The starting design is an 84-residue helical minibinder that rests its second and fourth helices against a DUF503 domain-containing protein from Eubacteriales. All structures and effects here are computational predictions, and real binding may differ.

Target: MFILAMRFVIKLPWVKSLKDKRRVKRSLVDSMSKRYNISIKEVESQDLHQTLVLGLSHTALGQSDAEQMAETFTDYIYENAEGEISLVEQEIFSFY

Starting design: MSEAEKILKALMADKEMPVYEKIKAIKKALDELAKKDPDDVLAFHKWASENYEKYAEEDPSEDVRILFKHAYYMSRAVAKKLLQ

This is the structural model for those sequences.
Amino acid sequence: MFILAMRFVIKLPWVKSLKDKRRVKRSLVDSMSKRYNISIKEVESQDLHQTLVLGLSHTALGQSDAEQMAETFTDYIYENAEGEISLVEQEIFSFY
Amino acid sequence: MSEAEKILKALMADKEMPVYEKIKAIKKALDELAKKDPDDVLAFHKWASENYEKYAEEDPSEDVRILFKHAYYMSRAVAKKLLQ
């Protein structure tokens, strides 16, 4: 069994309020959760209206499956985030 | 040189446009090219893959690194859809 963990840092230079940030967050989190079997939440910088930090986890069947899913989630974020992607981090944990 | 590469290089050279507006411009260009000339996007993604270190990692401008990564990953997503 493998666990994929990812962290996305998204800058939102056009956002002027926490209300606007919540709309961007909800759009991404809701659409990804509907499409993929994942856990995804805002994990840092909750009080900063121009920074959105999302944490994601996914259960994978193998190393290659986890790597392919990391690529899929990265592509989704770049395609659908209404912001500047400043950091994408990933880690794959194996449990024998 | 692909049309997408020409557009990206013009955006990277622009000293006045904010990086988020550049990101929107390259996204719009890639979406339009994917419909009208998908081979242009495939050629662009190949070039971007071959030049990833130069623009995404080694360029001294954070804005250039961010913009290039957006163009790269958007083109990768398009390429995957075209090859499936």
């Amino acid at each position: 069994m493998f666990i994929l963990a990812m962290r996305f840092v998204i800058k939102l230079p056009w956002v002027k309020s926490l209300k606007d940030k919540r709309r961007v967050k909800r759009s991404l989190v809701d659409s990804m959760s509907k499409r993929y079997n994942i856990s995804i939440k805002e994990v840092e910088s909750q009080d900063l209206h121009q920074t959105l930090v999302l944490g994601l986890s996914h259960t994978a069947l193998g190393q290659s499956d986890a790597e392919q899913m990391a690529e899929t989630f990265t592509d989704y974020i770049y395609e659908n985030a209404e912001g500047e992607i400043s950091l994408v981090e990933q880690e794959i944990f194996s449990f024998y | 040189m692909s049309e997408a590469e020409k557009i990206l290089k013009a955006l990277m050279a622009d000293k006045e446009m904010p990086v988020y507006e550049k990101i929107k411009a390259i996204k719009k260009a890639l979406d339009e090219l994917a419909k009208k000339d998908p081979d242009d996007v495939l050629a662009f993604h190949k070039w971007a893959s071959e030049n990833y270190e130069k623009y995404a990692e080694e360029d001294p401008s954070e804005d250039v690194r961010i913009l290039f990564k957006h163009a790269y990953y958007m083109s990768r997503a398009v390429a995957k859809k075209l090859l499936q």

From binder helix 2, Val19, Tyr20 and Ile23 gather around the target's strand residue Glu84, with Tyr20 also reaching the neighbouring loops. Binder helix 4 follows a target helix, placing Lys69, His70 and Tyr73 against its Tyr78, and Arg76, Lys80 and Lys81 opposite its acidic residues. Each mutant is made from and compared with the reference, the best design so far.

Glu62Met, in helix 4, has essentially no predicted effect. The glutamate forms a salt bridge with target Lys11, whereas methionine finds no lasting partner. That charge pair appears to contribute little, and the starting design remains the reference.

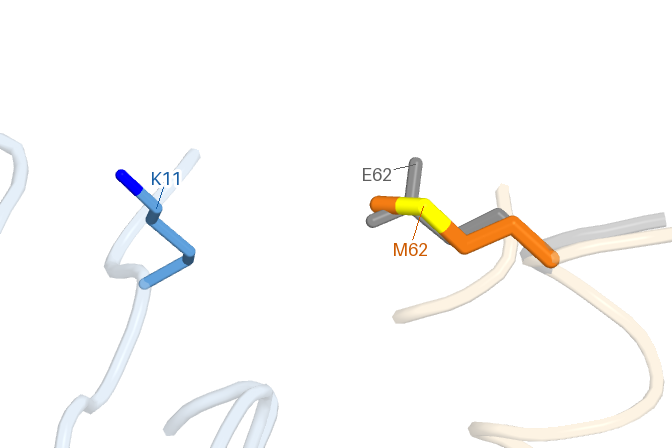
Glu62Met beside target Lys11, with the old side chain in gray, the new one in orange and target residues in blue. In every panel, a dashed line is a polar contact in that particular model; a bond that most other predictions lack is treated as absent in the text.

Arg76Tyr is expected to reduce affinity sharply. The helix 4 arginine lies against target Glu71 and pairs with both Glu71 and Asp75, while the tyrosine mutant cannot be placed reliably on the target. A neutral ring is probably a poor substitute for a flexible, positive side chain between two carboxylates.

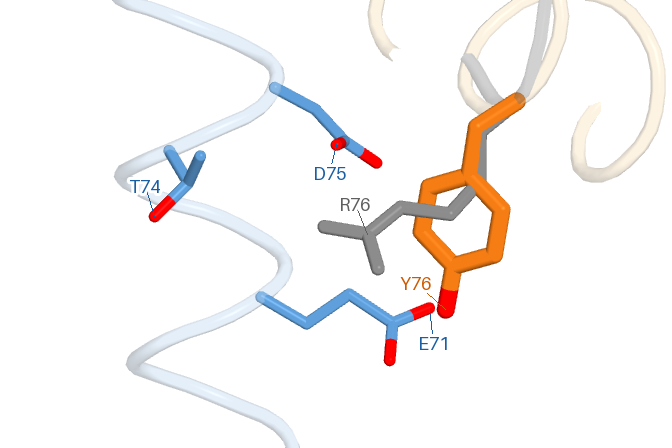
Arg76Tyr laid onto the reference pose, with target Glu71, Thr74 and Asp75.

Lys81Asn performs about as well as the reference in silico. Near the end of helix 4, the salt bridge to target Glu79 disappears and asparagine makes no stable contact in its place. The bridge seems dispensable, but with nothing gained, Lys81 stays.

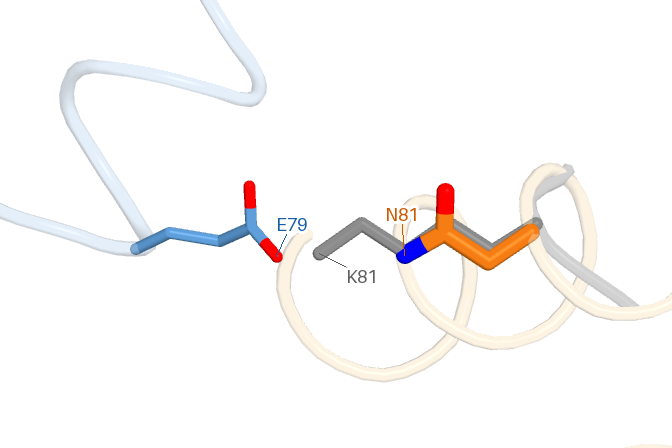
Lys81Asn with target Glu79.

For His70Phe, the predicted effect is strongly negative. From helix 4, histidine nestles against target Tyr78, Glu84 and Ile85 and hydrogen bonds to the Ile85 backbone. With phenylalanine, the binder's position becomes uncertain. The new ring has no nitrogen for that bond, which suggests that aromatic packing alone is insufficient here.

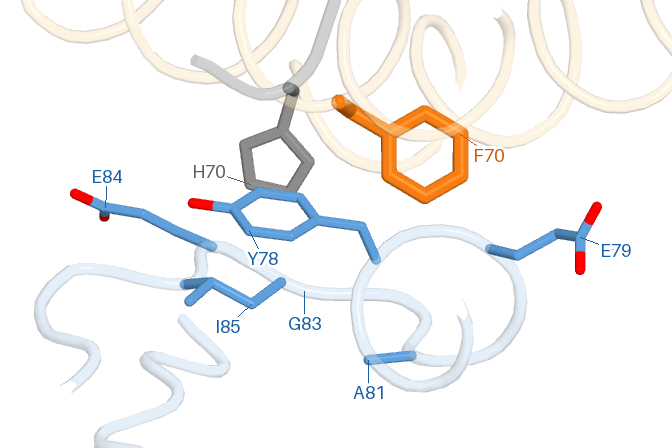
His70Phe among target Tyr78, Glu79, Ala81, Gly83, Glu84 and Ile85.

Tyr20Ile, in helix 2, underperforms in silico. Isoleucine still touches target Pro13, Trp14, Gly83 and Glu84, but loses both the packing against target Glu82 and the hydrogen bond to its backbone. Tyrosine's reach and hydroxyl group probably suit these loops better than a shorter, nonpolar side chain.

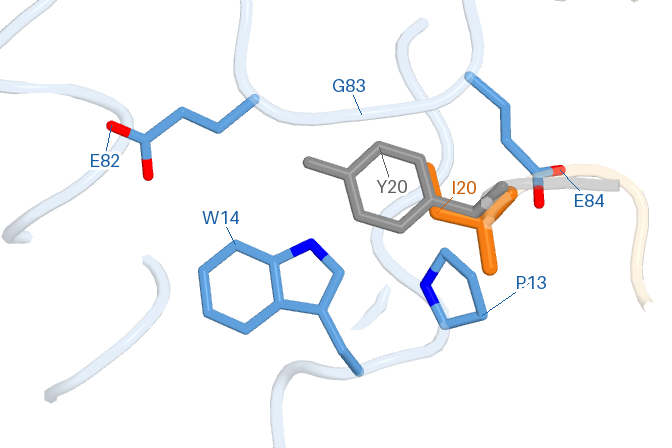
Tyr20Ile with target Pro13, Trp14, Glu82, Gly83 and Glu84.

Asp31Asn leaves predicted affinity about where it was. Neither side chain at this helix 2 position keeps in contact with the target. Binder Lys27 gains a hydrogen bond to the backbone of target Tyr78, without evident benefit, and the change is not kept.

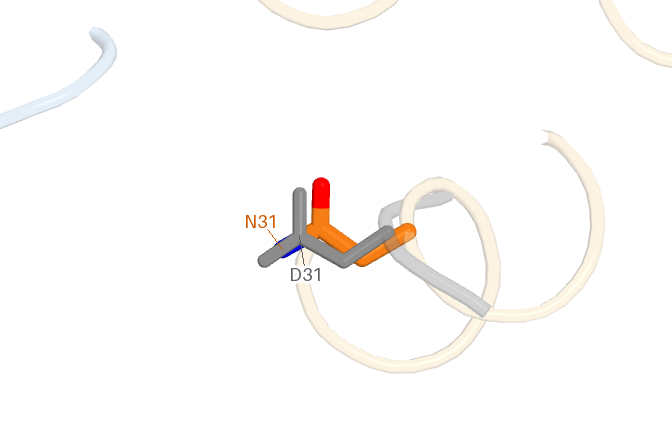
Asp31Asn, with no target residue near enough to draw.

The predicted effect of Val19Ile is negative. Valine in helix 2 rests on target Glu84, which isoleucine only grazes. Binder Tyr20 also loses its packing on that glutamate, although binder Ile66 gains contact with it and Lys27 bonds to the backbone of target Tyr78. Extra bulk on a side chain branched close to the backbone may disturb the local fit.

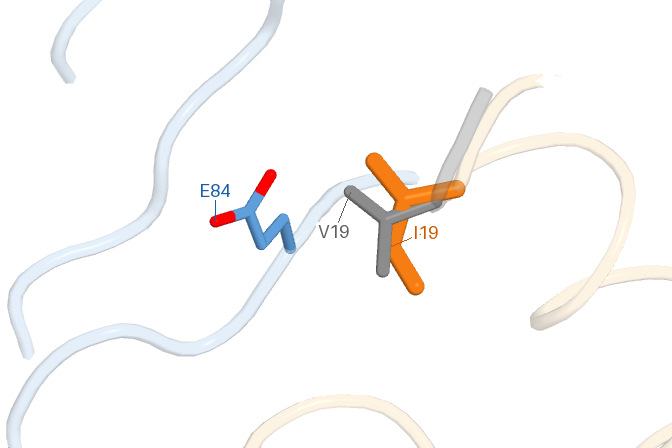
Val19Ile next to target Glu84.

Ala77Met is predicted to be roughly neutral. Alanine in helix 4 touches target Asp75 and Glu79, while methionine keeps only Asp75, and binder Lys27 loses its hydrogen bond to the Glu79 backbone. The site seems to tolerate a long side chain without profiting from it, so the reference stands.

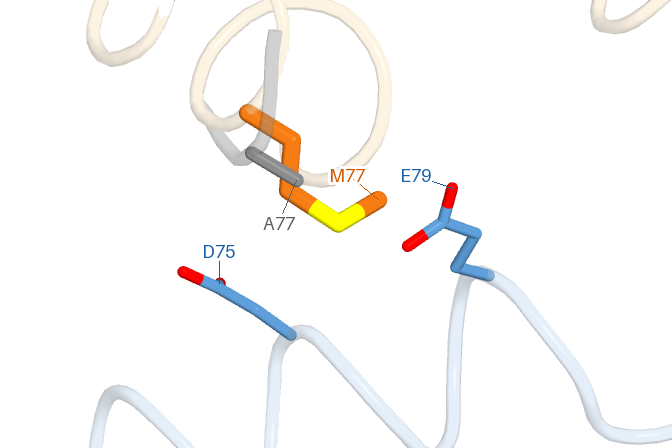
Ala77Met with target Asp75 and Glu79.

Ile66Val makes little difference in silico. Both versions of this helix 4 residue merely brush target Glu84 and Ile85, so shortening it presumably removes little of value. Ile66 is retained.

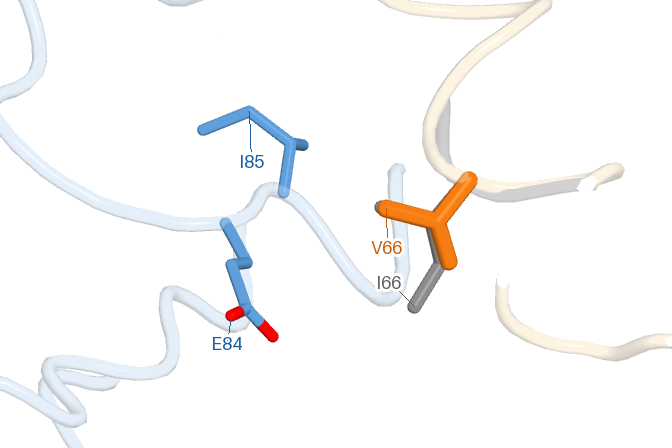
Ile66Val near target Glu84 and Ile85.

His70Gly is expected to reduce affinity greatly. Removing the side chain takes away the ring that meets target Tyr78, Glu84 and Ile85, along with its hydrogen bond, and no dependable binding arrangement emerges. Glycine may also loosen helix 4. Taken with the phenylalanine mutant, this points to a need for histidine's combination of shape and polarity.

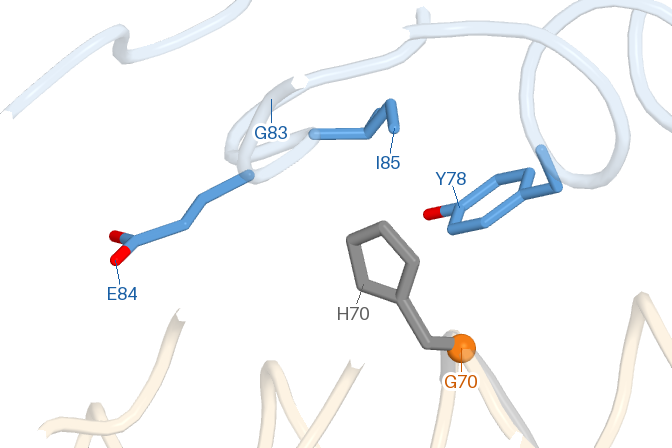
His70Gly with target Tyr78, Gly83, Glu84 and Ile85.

Tyr73Thr underperforms by a wide margin in silico. The helix 4 tyrosine lies across target Thr74 and Tyr78, and with threonine the model cannot dock the binder with confidence. The small, branched side chain is probably unable to cover that surface.

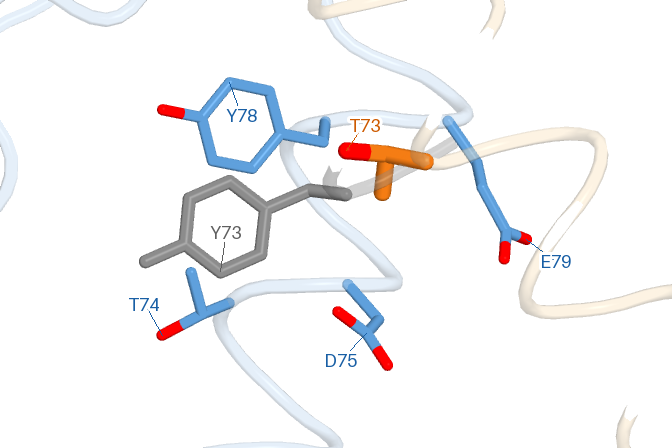
Tyr73Thr facing target Thr74, Asp75, Tyr78 and Glu79.

Tyr73Gln has a large negative predicted effect. Glutamine still reaches target Tyr78 but gives up Thr74. The losses spread: binder Lys69 leaves target Tyr78, and binder Tyr20 loses its contact with target Pro13 and its bond to the Glu82 backbone. Both replacements suggest that the broad ring at position 73 helps seat the whole binder.

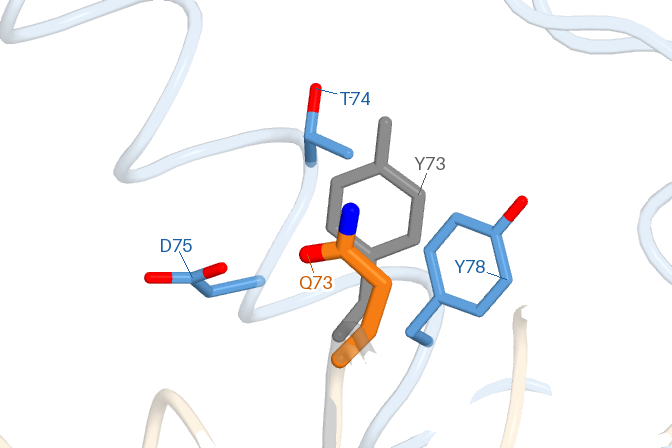
Tyr73Gln facing target Thr74, Asp75 and Tyr78.

Ala77Val is expected to enhance affinity, and this mutant becomes the reference. Like methionine, valine touches target Asp75 and loses alanine's contact with Glu79, so the contacts alone do not explain the gain. A compact, less flexible side chain may fill the space beside the target helix better than either alanine or methionine.

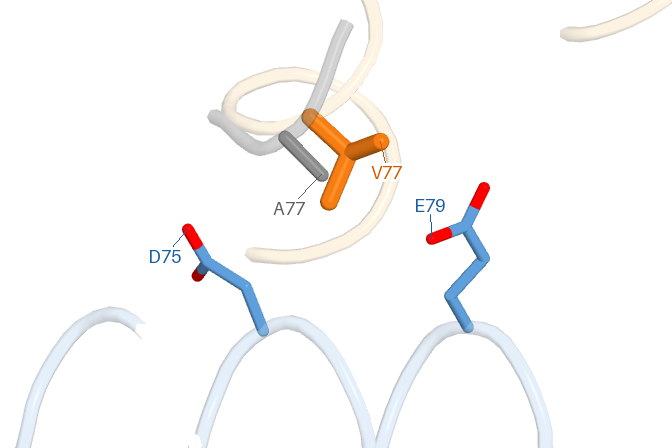
Ala77Val with target Asp75 and Glu79.

Val19Leu outperforms the new reference in silico and is carried forward alongside Val77. Leucine sits against target Glu84 as valine does, with no new partner. Since the equally large isoleucine is unfavorable, shape is the likely cause: branching farther from the helix 2 backbone may fit better along the nonpolar stem of the glutamate.

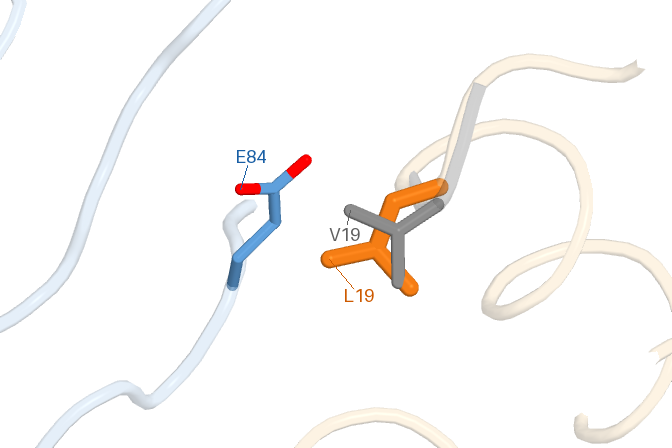
Val19Leu next to target Glu84.

With Lys81Val, expected affinity is about unchanged. Valine does not engage the target, so the salt bridge to target Glu79 goes, as does a hydrogen bond that the reference now makes from binder Arg65 to the backbone of target Ser86. The charge at position 81 again looks optional, and the change is set aside.

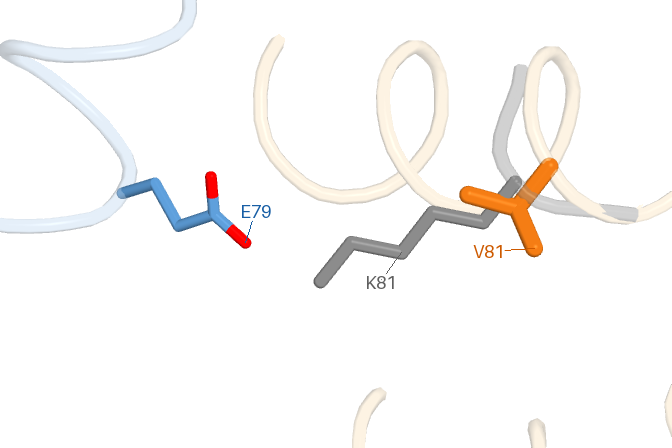
Lys81Val with target Glu79.

Met74Tyr has a positive predicted effect and joins Leu19 and Val77 in the reference. Methionine in helix 4 only skims target Tyr78, whereas tyrosine settles against target Glu79. Binder Tyr20 loses its hydrogen bond to the backbone of target Glu82, but the added packing from the ring plausibly outweighs that loss.

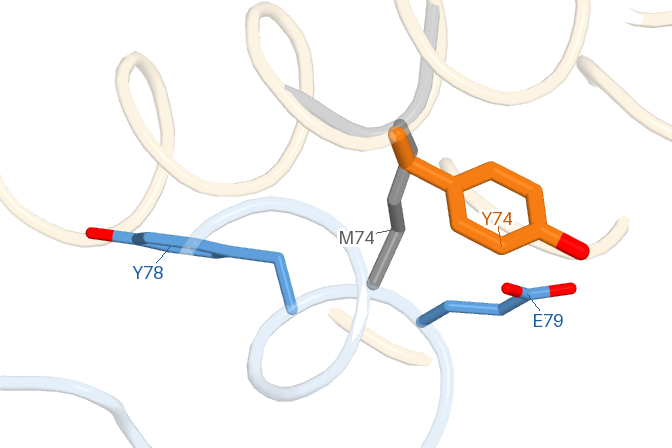
Met74Tyr beside target Tyr78 and Glu79.

Leu42Phe comes out level with the reference in silico. This position is in helix 3, and neither residue has a persistent contact with the target. The bond from binder Arg65 to the backbone of target Ser86 drops out, again at no clear cost, and Leu42 stays.

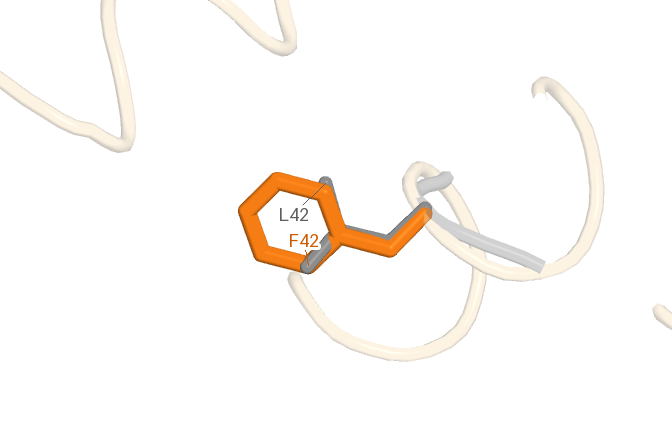
Leu42Phe, with no target residue near enough to draw.

The best design overall combines Val19Leu, Met74Tyr and Ala77Val. It far outperforms the starting design in silico, and its interface is predicted with confidence.

Final design: MSEAEKILKALMADKEMPLYEKIKAIKKALDELAKKDPDDVLAFHKWASENYEKYAEEDPSEDVRILFKHAYYYSRVVAKKLLQ

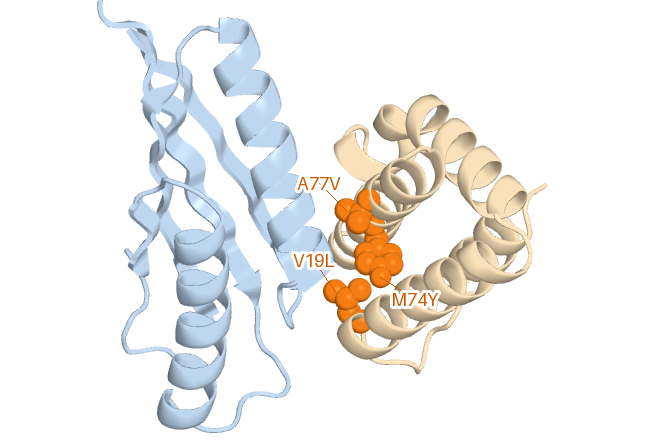
The whole final complex, with the target in pale blue, the binder in pale orange and the side chains that differ from the start as orange spheres.

The predictions favor a binder that grips both the target helix around Tyr78 and the adjacent strand. On binder helix 4, this calls for histidine at 70, to pack and bond to the backbone of target Ile85, and a broad aromatic side chain at 73, over target Thr74 and Tyr78. Binder Arg76 supplies positive charge opposite target Glu71 and Asp75, a pairing shared by binder Lys80, whose own contribution is untested. On helix 2, tyrosine is preferred to isoleucine at 20, where it spans the target loops and, in the final design, makes a backbone hydrogen bond to target Glu84.

Around these anchors, modelled affinity benefits from leucine at binder position 19 against target Glu84, tyrosine at 74 against target Glu79, and a compact valine at 77, which touches both target Asp75 and Glu79 in the final complex. The salt bridges from binder positions 62 and 81 appear optional. The changes to avoid are those that remove the polar ring at 70, replace the tyrosines at 20 or 73 with smaller, nonaromatic residues, trade the charge at 76 for a neutral ring, or put isoleucine at 19.